Editing an antibody Fv against a Bathyarchaeota DNA-binding protein

The target is a DNA-binding protein from unclassified Candidatus Bathyarchaeota, or possibly one domain of it: MSREEAEALKDRCRNYLETYEFHMSREMYALAMFDLEQALQLYVKAKLLEEGVAYPRTHSIRRLLEILADVKGDDELMSLIRKYAIELRLLEEAYITSRYVAIEFRKDEVLKVKKAFDEVMNHV

The starting Fv has a heavy chain (HC) and a light chain (LC), each numbered sequentially: VH: EVQLVESGGGLVQPGGSLRLSCAASGYTDDEYVTNWVRQAPGKGLEWVGWIIPESGKPTYAADFKRRFTFSLDTSKSTAYLQMNSLRAEDTAVYYCAKEFFRPDNPSRLEIVWGQGTLVTVSS VL: DIQMTQSPSSLSASVGDRVTITCSASQDVSFLLNWYQQKPGKAPKVLIYFASRLQSGVPSRFSGSGSGTDFTLTISSLQPEDFATYYCQQARGGRYTFGQGTKVEIK

Predicted structure:
């Protein structure tokens, strides 16, 4: 049950990563930021399920990552969370603002966030 | 269902001008680009450029930048292609196309083309 | 400035044949490659997007594969309605480019 759910979340994450690439190729940077937020959130939730965390009560990316770091005793992940605090906040804000307010992002801003995303994803 | 309809084609003399329209109907998301593509008789497909509805920023293939201008009227869900200083080699069917994800189905890309409008540049 | 090279430029085949068309990009386009079918007097029809994703309503005899610079469209058993011109189109970066087309004709 939870293993099947974790794999489904990972499949959805992969879909958002493909959509990210499409939106970047079309210069749709606000949608690309939304895709990265969704991809990271789903993947971290999948990783929490694999660690036996039954159900996280928060959808904040930074809090989900902190919970995962605590569950695994992962000091390096905690260090990455601190290192990329601004980029992770921007991802959380892109999710909220893309639903209610049109916000323009530049390509270089998305790529800076993508670098943080990649380092976190490669670690977890 | 999303539909695109081009109009404004016709016969024009060399040096003349035409404005093509691409009217969208059905579900449309103004965040997604509108592409223009042309096809000369018996030839392959050639990208002319696109315009981003959200920013109004156009991107042209290099050969068209000086003679062609894209614009939008978002209140009418219509994209325009203004063609100036037309040449015989601009004779082609002109298509518009959109690629988009619906908000309720971000896993499936939708690609829609219009039927095309013929531009003939001839004396 | 990404060039797309299709091969072959034309081919003759019989109904029931397996047909393979290749597309090579001058630069890495990741998975951002589409395949189109076009019949005379008609707009192009998308068959495959994102290199390998089958568009809704397209028969399963069509399939796409590849990533990076080398891509393949395969028709597993050619049908009479499949005689058409096929185009690949890269969709990475801020501009599109199309292959020159591959015309599939009756043998």
């Amino acid at each position: 049950m939870s293993r099947e759910e974790a794999e489904a979340l990972k499949d959805r994450c992969r879909n958002y990563l493909e959509t990210y690439e499409f939106h970047m190729s079309r210069e749709m940077y606000a949608l690309a930021m939304f895709d990265l937020e969704q991809a990271l959130q789903l993947y971290v939730k999948a990783k929490l399920l694999e660690e036996g965390v039954a159900y996280p009560r928060t959808h904040s990316i930074r809090r989900l990552l902190e919970i995962l770091a605590d569950v695994k005793g992962d000091d390096e992940l905690m260090s990455l969370i601190r290192k990329y605090a601004i980029e992770l906040r921007l991802l959380e804000e892109a999710y909220i603002t893309s639903r209610y307010v049109a916000i323009e992002f530049r390509k270089d801003e998305v790529l800076k966030v993508k670098k943080a995303f990649d380092e976190v994803m490669n670690h977890v | 269902e999303v539909q695109l309809v081009e109009s404004g084609g016709g016969l024009v003399q060399p040096g003349g001008s035409l404005r093509l329209s691409c009217a969208a109907s059905g579900y449309t998301d103004d965040e997604y680009v509108t592409n223009w593509v042309r096809q000369a008789p018996g030839k392959g497909l050639e990208w002319v450029g696109w315009i981003i509805p959200e920013s109004g920023k156009p991107t042209y293939a290099a050969d068209f930048k000086r003679r062609f201008t894209f614009s939008l009227d978002t209140s009418k869900s219509t994209a325009y292609l203004q063609m100036n200083s037309l040449r015989a080699e601009d004779t082609a069917v002109y298509y518009c196309a959109k690629e988009f994800f619906r908000p309720d189905n971000p896993s499936r890309l939708e690609i829609v083309w219009g039927q095309g409008t013929l531009v003939t540049v001839s004396s | 400035d990404i060039q797309m090279t299709q091969s072959p430029s034309s081919l003759s085949a019989s109904v029931g044949d397996r047909v393979t068309i290749t597309c090579s990009a001058s630069q890495d386009v990741s998975f951002l490659l589409n395949w189109y079918q076009q019949k005379p007097g008609k707009a192009p029809k998308v068959l495959i997007y994102f290199a390998s994703r089958l568009q809704s309503g397209v028969p399963s005899r069509f399939s796409g594969s590849g990533s990076g610079t080398d891509f393949t469209l395969t028709i597993s058993s050619l049908q009479p309605e499949d005689f058409a011109t096929y185009y690949c189109q890269q969709a990475r970066g801020g501009r599109y480019t199309f292959g020159q087309g591959t015309k599939v004709e009756i043998k």

All structures and binding outcomes here are predicted by computation, and none is measured.

The first step makes HC Ser55Glu in CDR-H2, where the serine has no lasting contact with the target. Predicted binding is reduced, and the starting design remains the template for further edits. The variant cannot be placed reliably on the target, so its contacts offer no explanation.

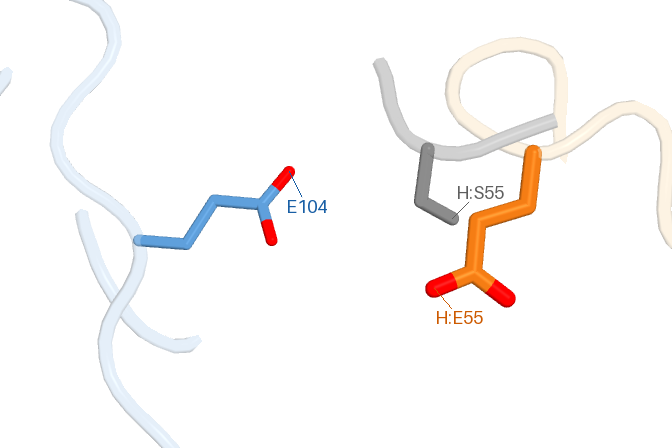
HC Ser55Glu is shown with target Glu104, with the old side chain in gray, the new one in orange and the target in blue. In every panel, a dashed line is a polar contact in that particular model; the description keeps to bonds found in a majority of the models.

Step 2 combines HC Ile52Asn and HC Phe101Leu. The isoleucine rests on target Glu27, and the phenylalanine on target Thr19 and Phe22. Computed binding goes up, and both edits enter the template. HC Asn52 hydrogen-bonds to the Glu27 backbone, while HC Leu101 keeps both of the ring's partners. HC Val33 gains packing on target Arg26, as do HC Pro53 and Glu54 on target Met28, though HC Tyr32 loses target His23 and Leu31. An amide plausibly suits the loop backbone better than a hydrocarbon does, but neither edit is tested alone.

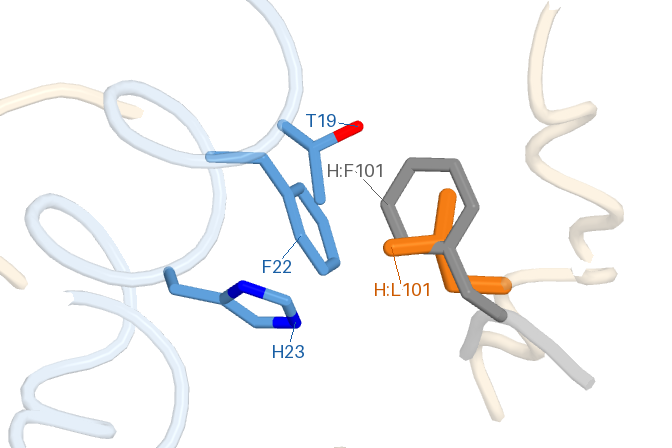
HC Phe101Leu is shown with target Thr19, Phe22 and His23.

Step 3 makes HC Glu54Ile and HC Ser55Thr. The glutamate lies against target Met28 and Ala30 and hydrogen-bonds to the backbone from Tyr29 to Leu31, while the serine has no regular partner. Predicted binding is unchanged, so the template stays. HC Ile54 only grazes target Glu104, and HC Thr55 remains free. The bond from HC Asn52 to target Glu27 disappears, but HC Tyr32 engages target Phe22 and His23, which may offset the losses.

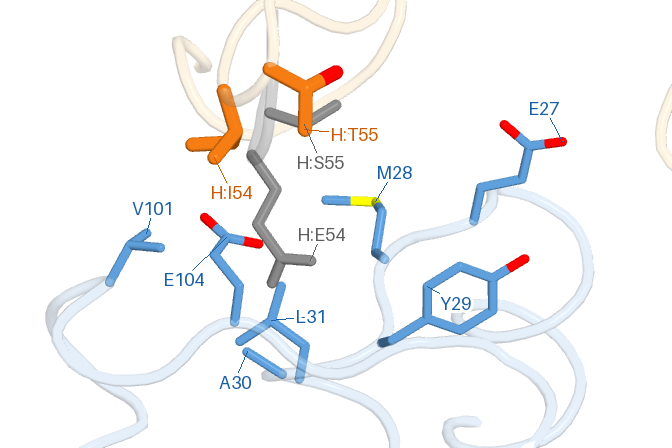
HC Glu54Ile and Ser55Thr are shown with target Glu27 through Leu31, Val101 and Glu104.

Step 4 pairs LC Phe31Asn with LC Gly93Ser. The phenylalanine lies across target Glu18 and Glu21, and the glycine brushes target Ser25 and Glu27. The variant is predicted to bind far worse and is dropped. No dependable structure emerges. Loss of the ring's broad contact with the helix is a likely cause, although the serine may contribute.

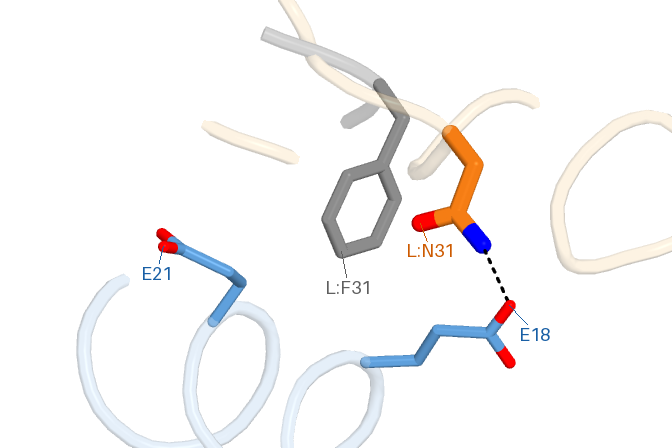
LC Phe31Asn is shown with target Glu18 and Glu21.

In step 5, HC Thr59Tyr replaces a residue that skims target Glu27, and LC Tyr96Trp replaces one that packs against and hydrogen-bonds to target Arg26. Computed binding goes down, and neither edit is kept. The binding geometry is uncertain, but both side chains grow and may crowd this part of the target.

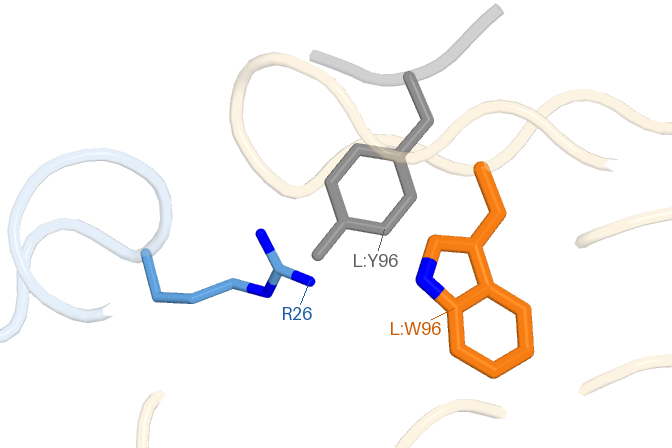
LC Tyr96Trp is shown with target Arg26.

Step 6 makes LC Phe50Asn and LC Gly94Pro. The phenylalanine sits against target Phe22, and the glycine shares a backbone hydrogen bond with target Ser25. Predicted binding stays about level, and the template is retained. LC Asn50 makes only faint contact with target Glu18, while LC Pro94 packs against target Glu27. Either the old contacts are dispensable or the proline compensates for them.

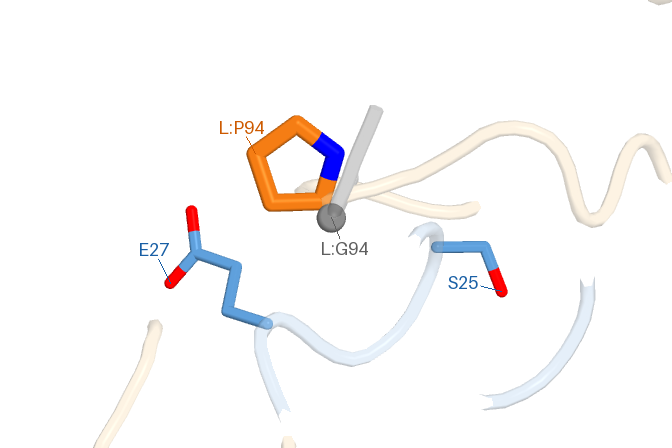
LC Gly94Pro is shown with target Ser25 and Glu27.

Step 7 tests LC Ala91Ser, at a residue whose backbone hydrogen-bonds to target Ser25 and Arg26. Computed binding holds steady, and the edit is not adopted. The serine keeps the backbone bond to Arg26 and adds one from its hydroxyl, but loses Ser25. HC Lys57 also gains a salt bridge to target Glu27. The new polar contacts may only repay the lost bond and the cost of displacing water.

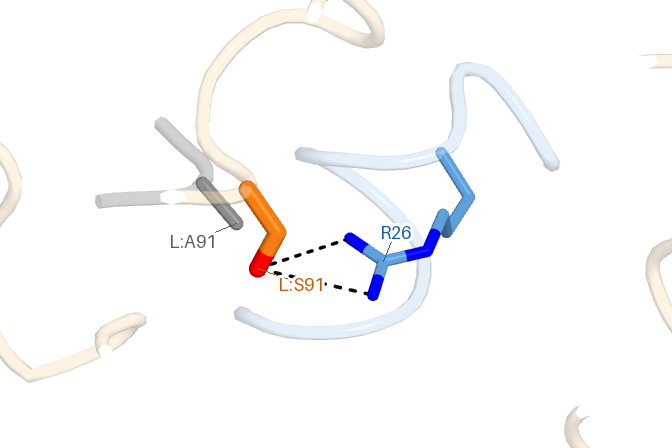
LC Ala91Ser is shown with target Arg26.

Step 8 makes HC Ser107Val in CDR-H3, where the serine hydrogen-bonds to target Asn15 through both backbone and side chain. The edit is predicted to weaken binding and is discarded. Valine touches Asn15 but forms neither bond, suggesting that this polar stretch of helix favors a small hydroxyl over a branched hydrocarbon.

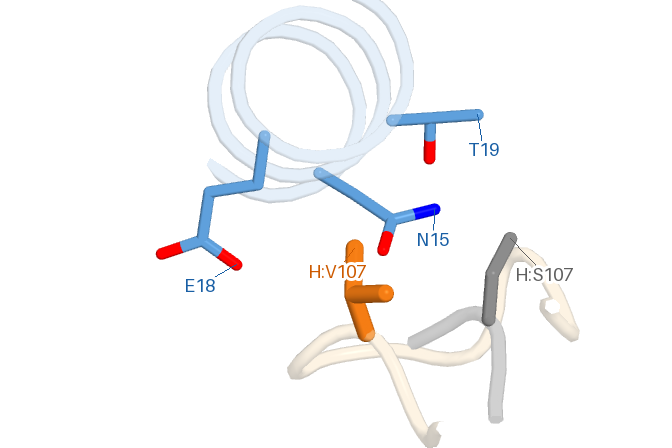
HC Ser107Val is shown with target Asn15, Glu18 and Thr19.

Step 9 combines HC Glu54Phe and HC Glu99Leu. The first glutamate contacts target Met28 through Leu31, and the second forms a salt bridge with target Arg26. Predicted binding is greatly reduced, leaving the template as it is. No reliable complex is modelled. Because HC position 54 tolerates isoleucine in step 3, removing the arginine's charge partner is the likelier cause, though the bulky ring may also hurt.

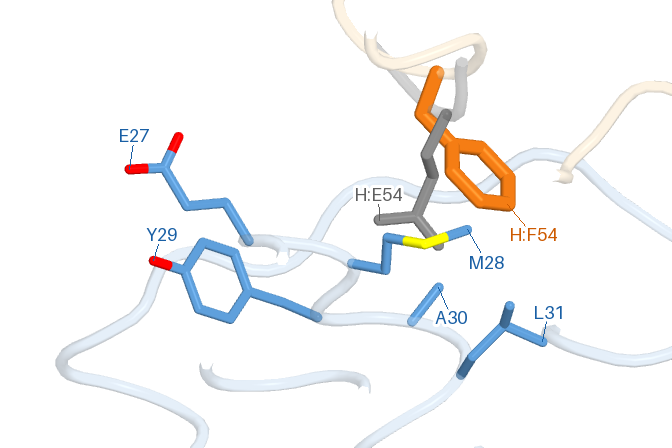
HC Glu54Phe is shown with target Glu27 through Leu31.

In step 10, LC Tyr96Met replaces the tyrosine that lies against target Arg26 and hydrogen-bonds to it. This design is predicted to bind better and becomes the template. The methionine has no consistent target contact at this stage, so contacts do not explain the gain. Taken with the tryptophan variant, the result suggests that a slim, flexible side chain fits beside Arg26 more easily than a ring.

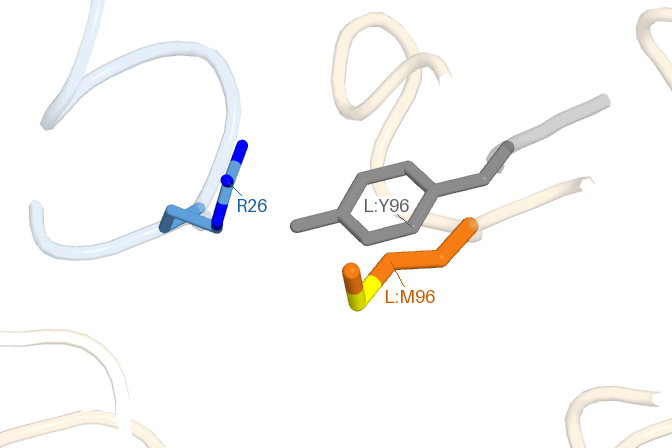
LC Tyr96Met is shown with target Arg26.

Step 11 applies LC Ala91Ser to the new template, in which the alanine backbone bonds to target Arg26. Predicted binding is unchanged, and alanine stays. The hydroxyl again adds a bond to Arg26, while LC Leu32 loses its contact with target Phe22. On both templates, this extra bond appears to bring no net benefit.

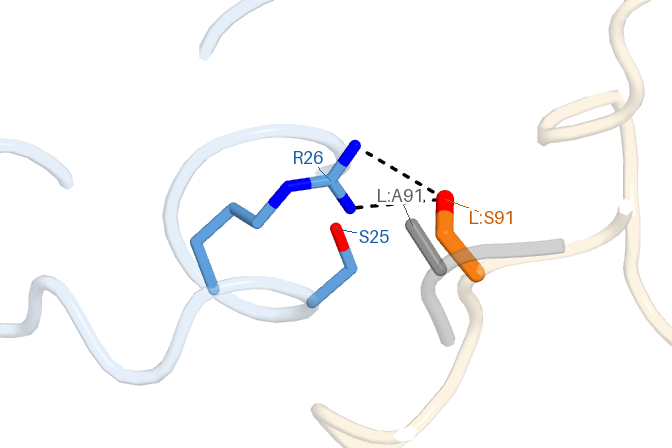
LC Ala91Ser is shown with target Ser25 and Arg26.

Step 12 makes HC Asn105Lys and LC Gly94His. The asparagine lightly touches target Asp11, Arg12 and Asn15, and the glycine backbone bonds to that of target Ser25. Predicted binding is improved, and both edits are carried forward. HC Lys105 has no stable partner, and LC His94 just reaches target Glu27. Elsewhere, HC Asn52 gains a bond to the target Arg26 backbone, and HC Pro103 bonds through its backbone to target Tyr16 and packs against Phe34. HC Glu54 loses its packing on target Ala30, and HC Ser107 loses a bond to target Asn15. The benefit may come indirectly from resettled loops and cannot be assigned to either edit.

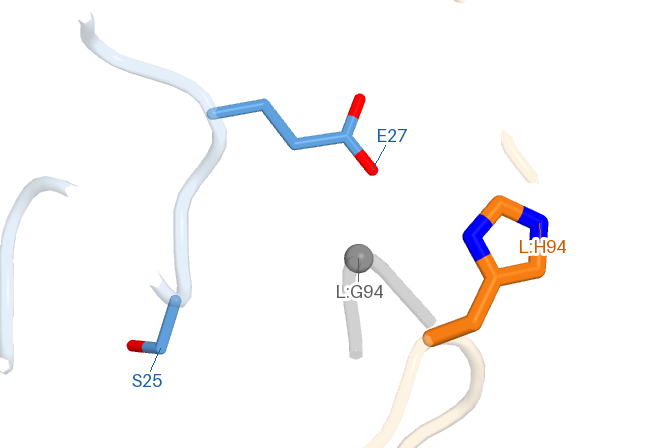
LC Gly94His is shown with target Ser25 and Glu27.

Step 13 pairs LC Phe31Leu with LC Phe50Met. The first ring covers target Glu18 and Glu21, and the second covers Glu18 and Phe22. Computed binding goes down sharply, and the template keeps both rings. The variant has no trustworthy placement, but since both replacements are nonpolar, flat aromatic shape may matter more here than hydrophobicity alone.

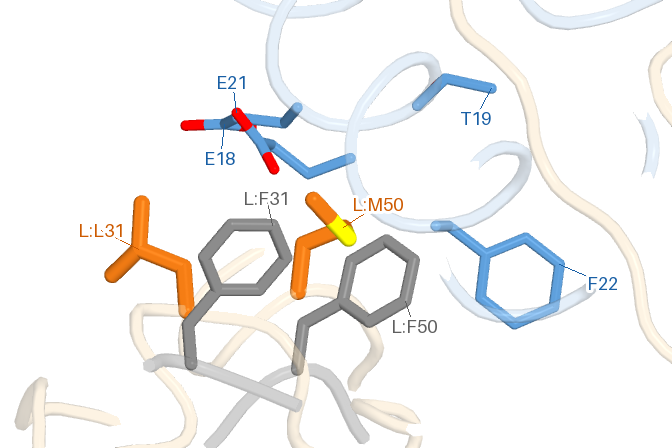
LC Phe31Leu and Phe50Met are shown with target Glu18, Thr19, Glu21 and Phe22.

Step 14 makes HC Glu54Asp and HC Ser55Glu. The original glutamate touches target Met28 and bonds to the Tyr29 backbone, while the serine is unengaged. The pair is predicted to weaken binding and is set aside. Both new carboxylates lie near target Glu104, and HC Val33, Asn52 and Pro103 each lose a contact. Charge repulsion is a likely reason and could also account for step 1.

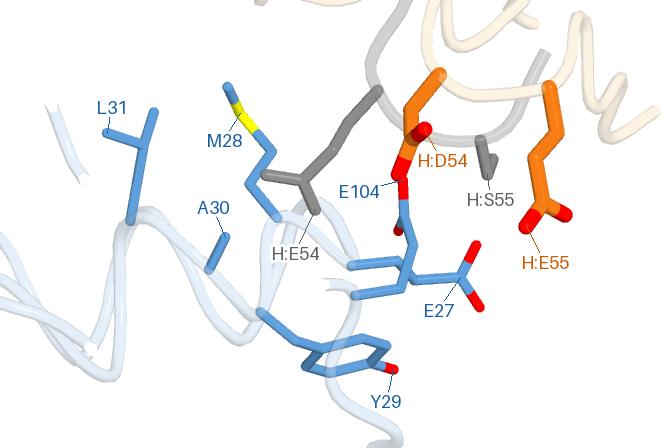
HC Glu54Asp and Ser55Glu are shown with target Glu27 through Leu31 and Glu104.

Step 15 combines HC Glu54Asp, at the same contact with target Met28 and Tyr29, with LC Arg92Tyr, where the arginine grazes target Ser25. Computed binding is about the same, and the template stands. HC Asp54 holds no contact, LC Tyr92 remains marginal at Ser25, and HC Asn52 loses its bond to target Glu27. Tolerance of aspartate here points to HC Glu55 as the main liability in step 14.

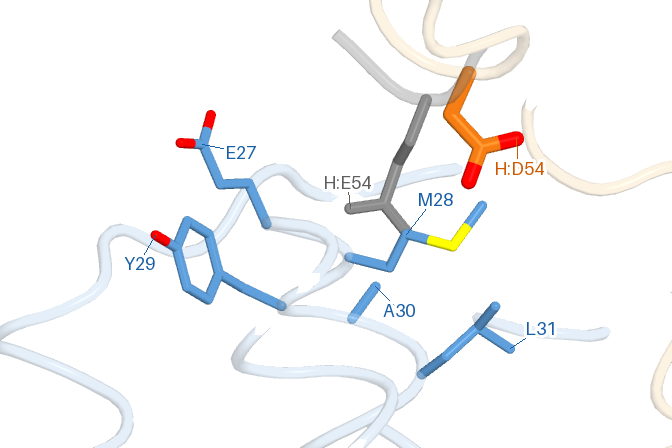
HC Glu54Asp is shown with target Glu27 through Leu31.

Step 16 makes LC Phe31Met and LC Arg53Gly. The phenylalanine rests on target Glu18 and Glu21, while the arginine hydrogen-bonds to target Asn15 and forms a salt bridge with Glu18. The variant is predicted to bind much worse and is not kept. Its position on the target is unresolved, but removing both packing and charge pairing around Glu18 probably loosens the LC's hold on the helix.

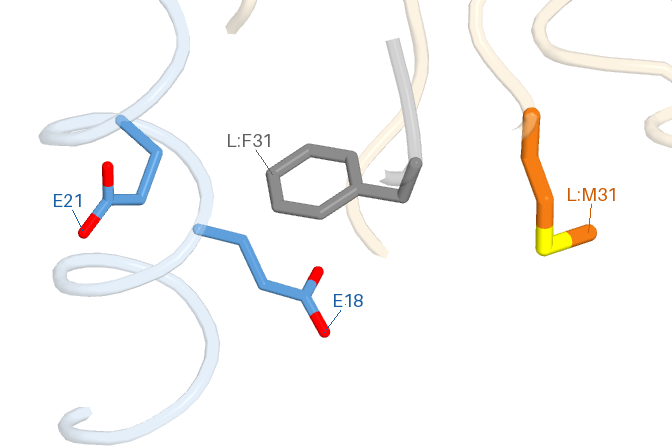
LC Phe31Met is shown with target Glu18 and Glu21.

The best design is the template from step 12, carrying HC Ile52Asn, Phe101Leu and Asn105Lys with LC Gly94His and Tyr96Met. Its interface is modelled with confidence, and it is predicted to bind far better than the starting Fv: VH: EVQLVESGGGLVQPGGSLRLSCAASGYTDDEYVTNWVRQAPGKGLEWVGWINPESGKPTYAADFKRRFTFSLDTSKSTAYLQMNSLRAEDTAVYYCAKEFLRPDKPSRLEIVWGQGTLVTVSS VL: DIQMTQSPSSLSASVGDRVTITCSASQDVSFLLNWYQQKPGKAPKVLIYFASRLQSGVPSRFSGSGSGTDFTLTISSLQPEDFATYYCQQARGHRMTFGQGTKVEIK

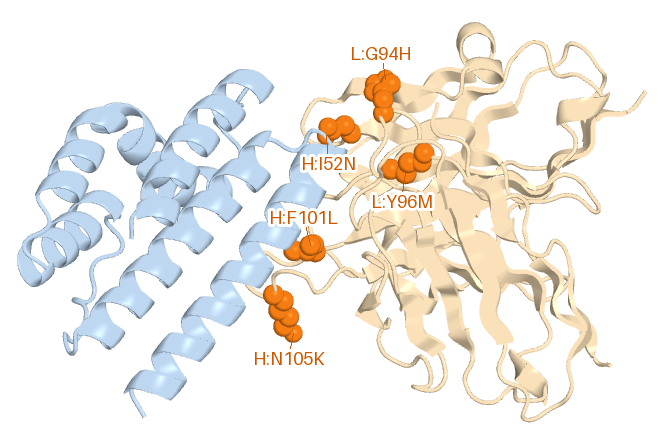
The final complex is shown with the target in pale blue, the binder in pale orange and the side chains that differ from the start as orange spheres.

The predictions favor a binder that covers the target helix from Arg12 to Arg26 and the adjoining loop. Target Phe22 takes nonpolar partners in HC Leu101, HC Leu109, LC Leu32 and LC Phe50, while HC Pro103 and Pro106 meet target Tyr16. Target Asn15 and Glu18 take a small hydroxyl at HC 107 and a positive charge at LC 53. An aromatic ring appears preferred at LC 31, since every replacement sharply lowers predicted binding, although each comes with a second edit. Target Arg26 pairs with the acidic HC Glu99 and is flanked by HC Val33, HC Trp50 and a flexible methionine at LC 96. An amide at HC 52 engages the nearby target backbone.

The predictions argue against an acid at HC 55, valine at HC 107 and, less directly, a large ring at LC 96 or loss of the charge at HC 99. They show no advantage from serine at LC 91 or from any tested variant that replaces HC Glu54.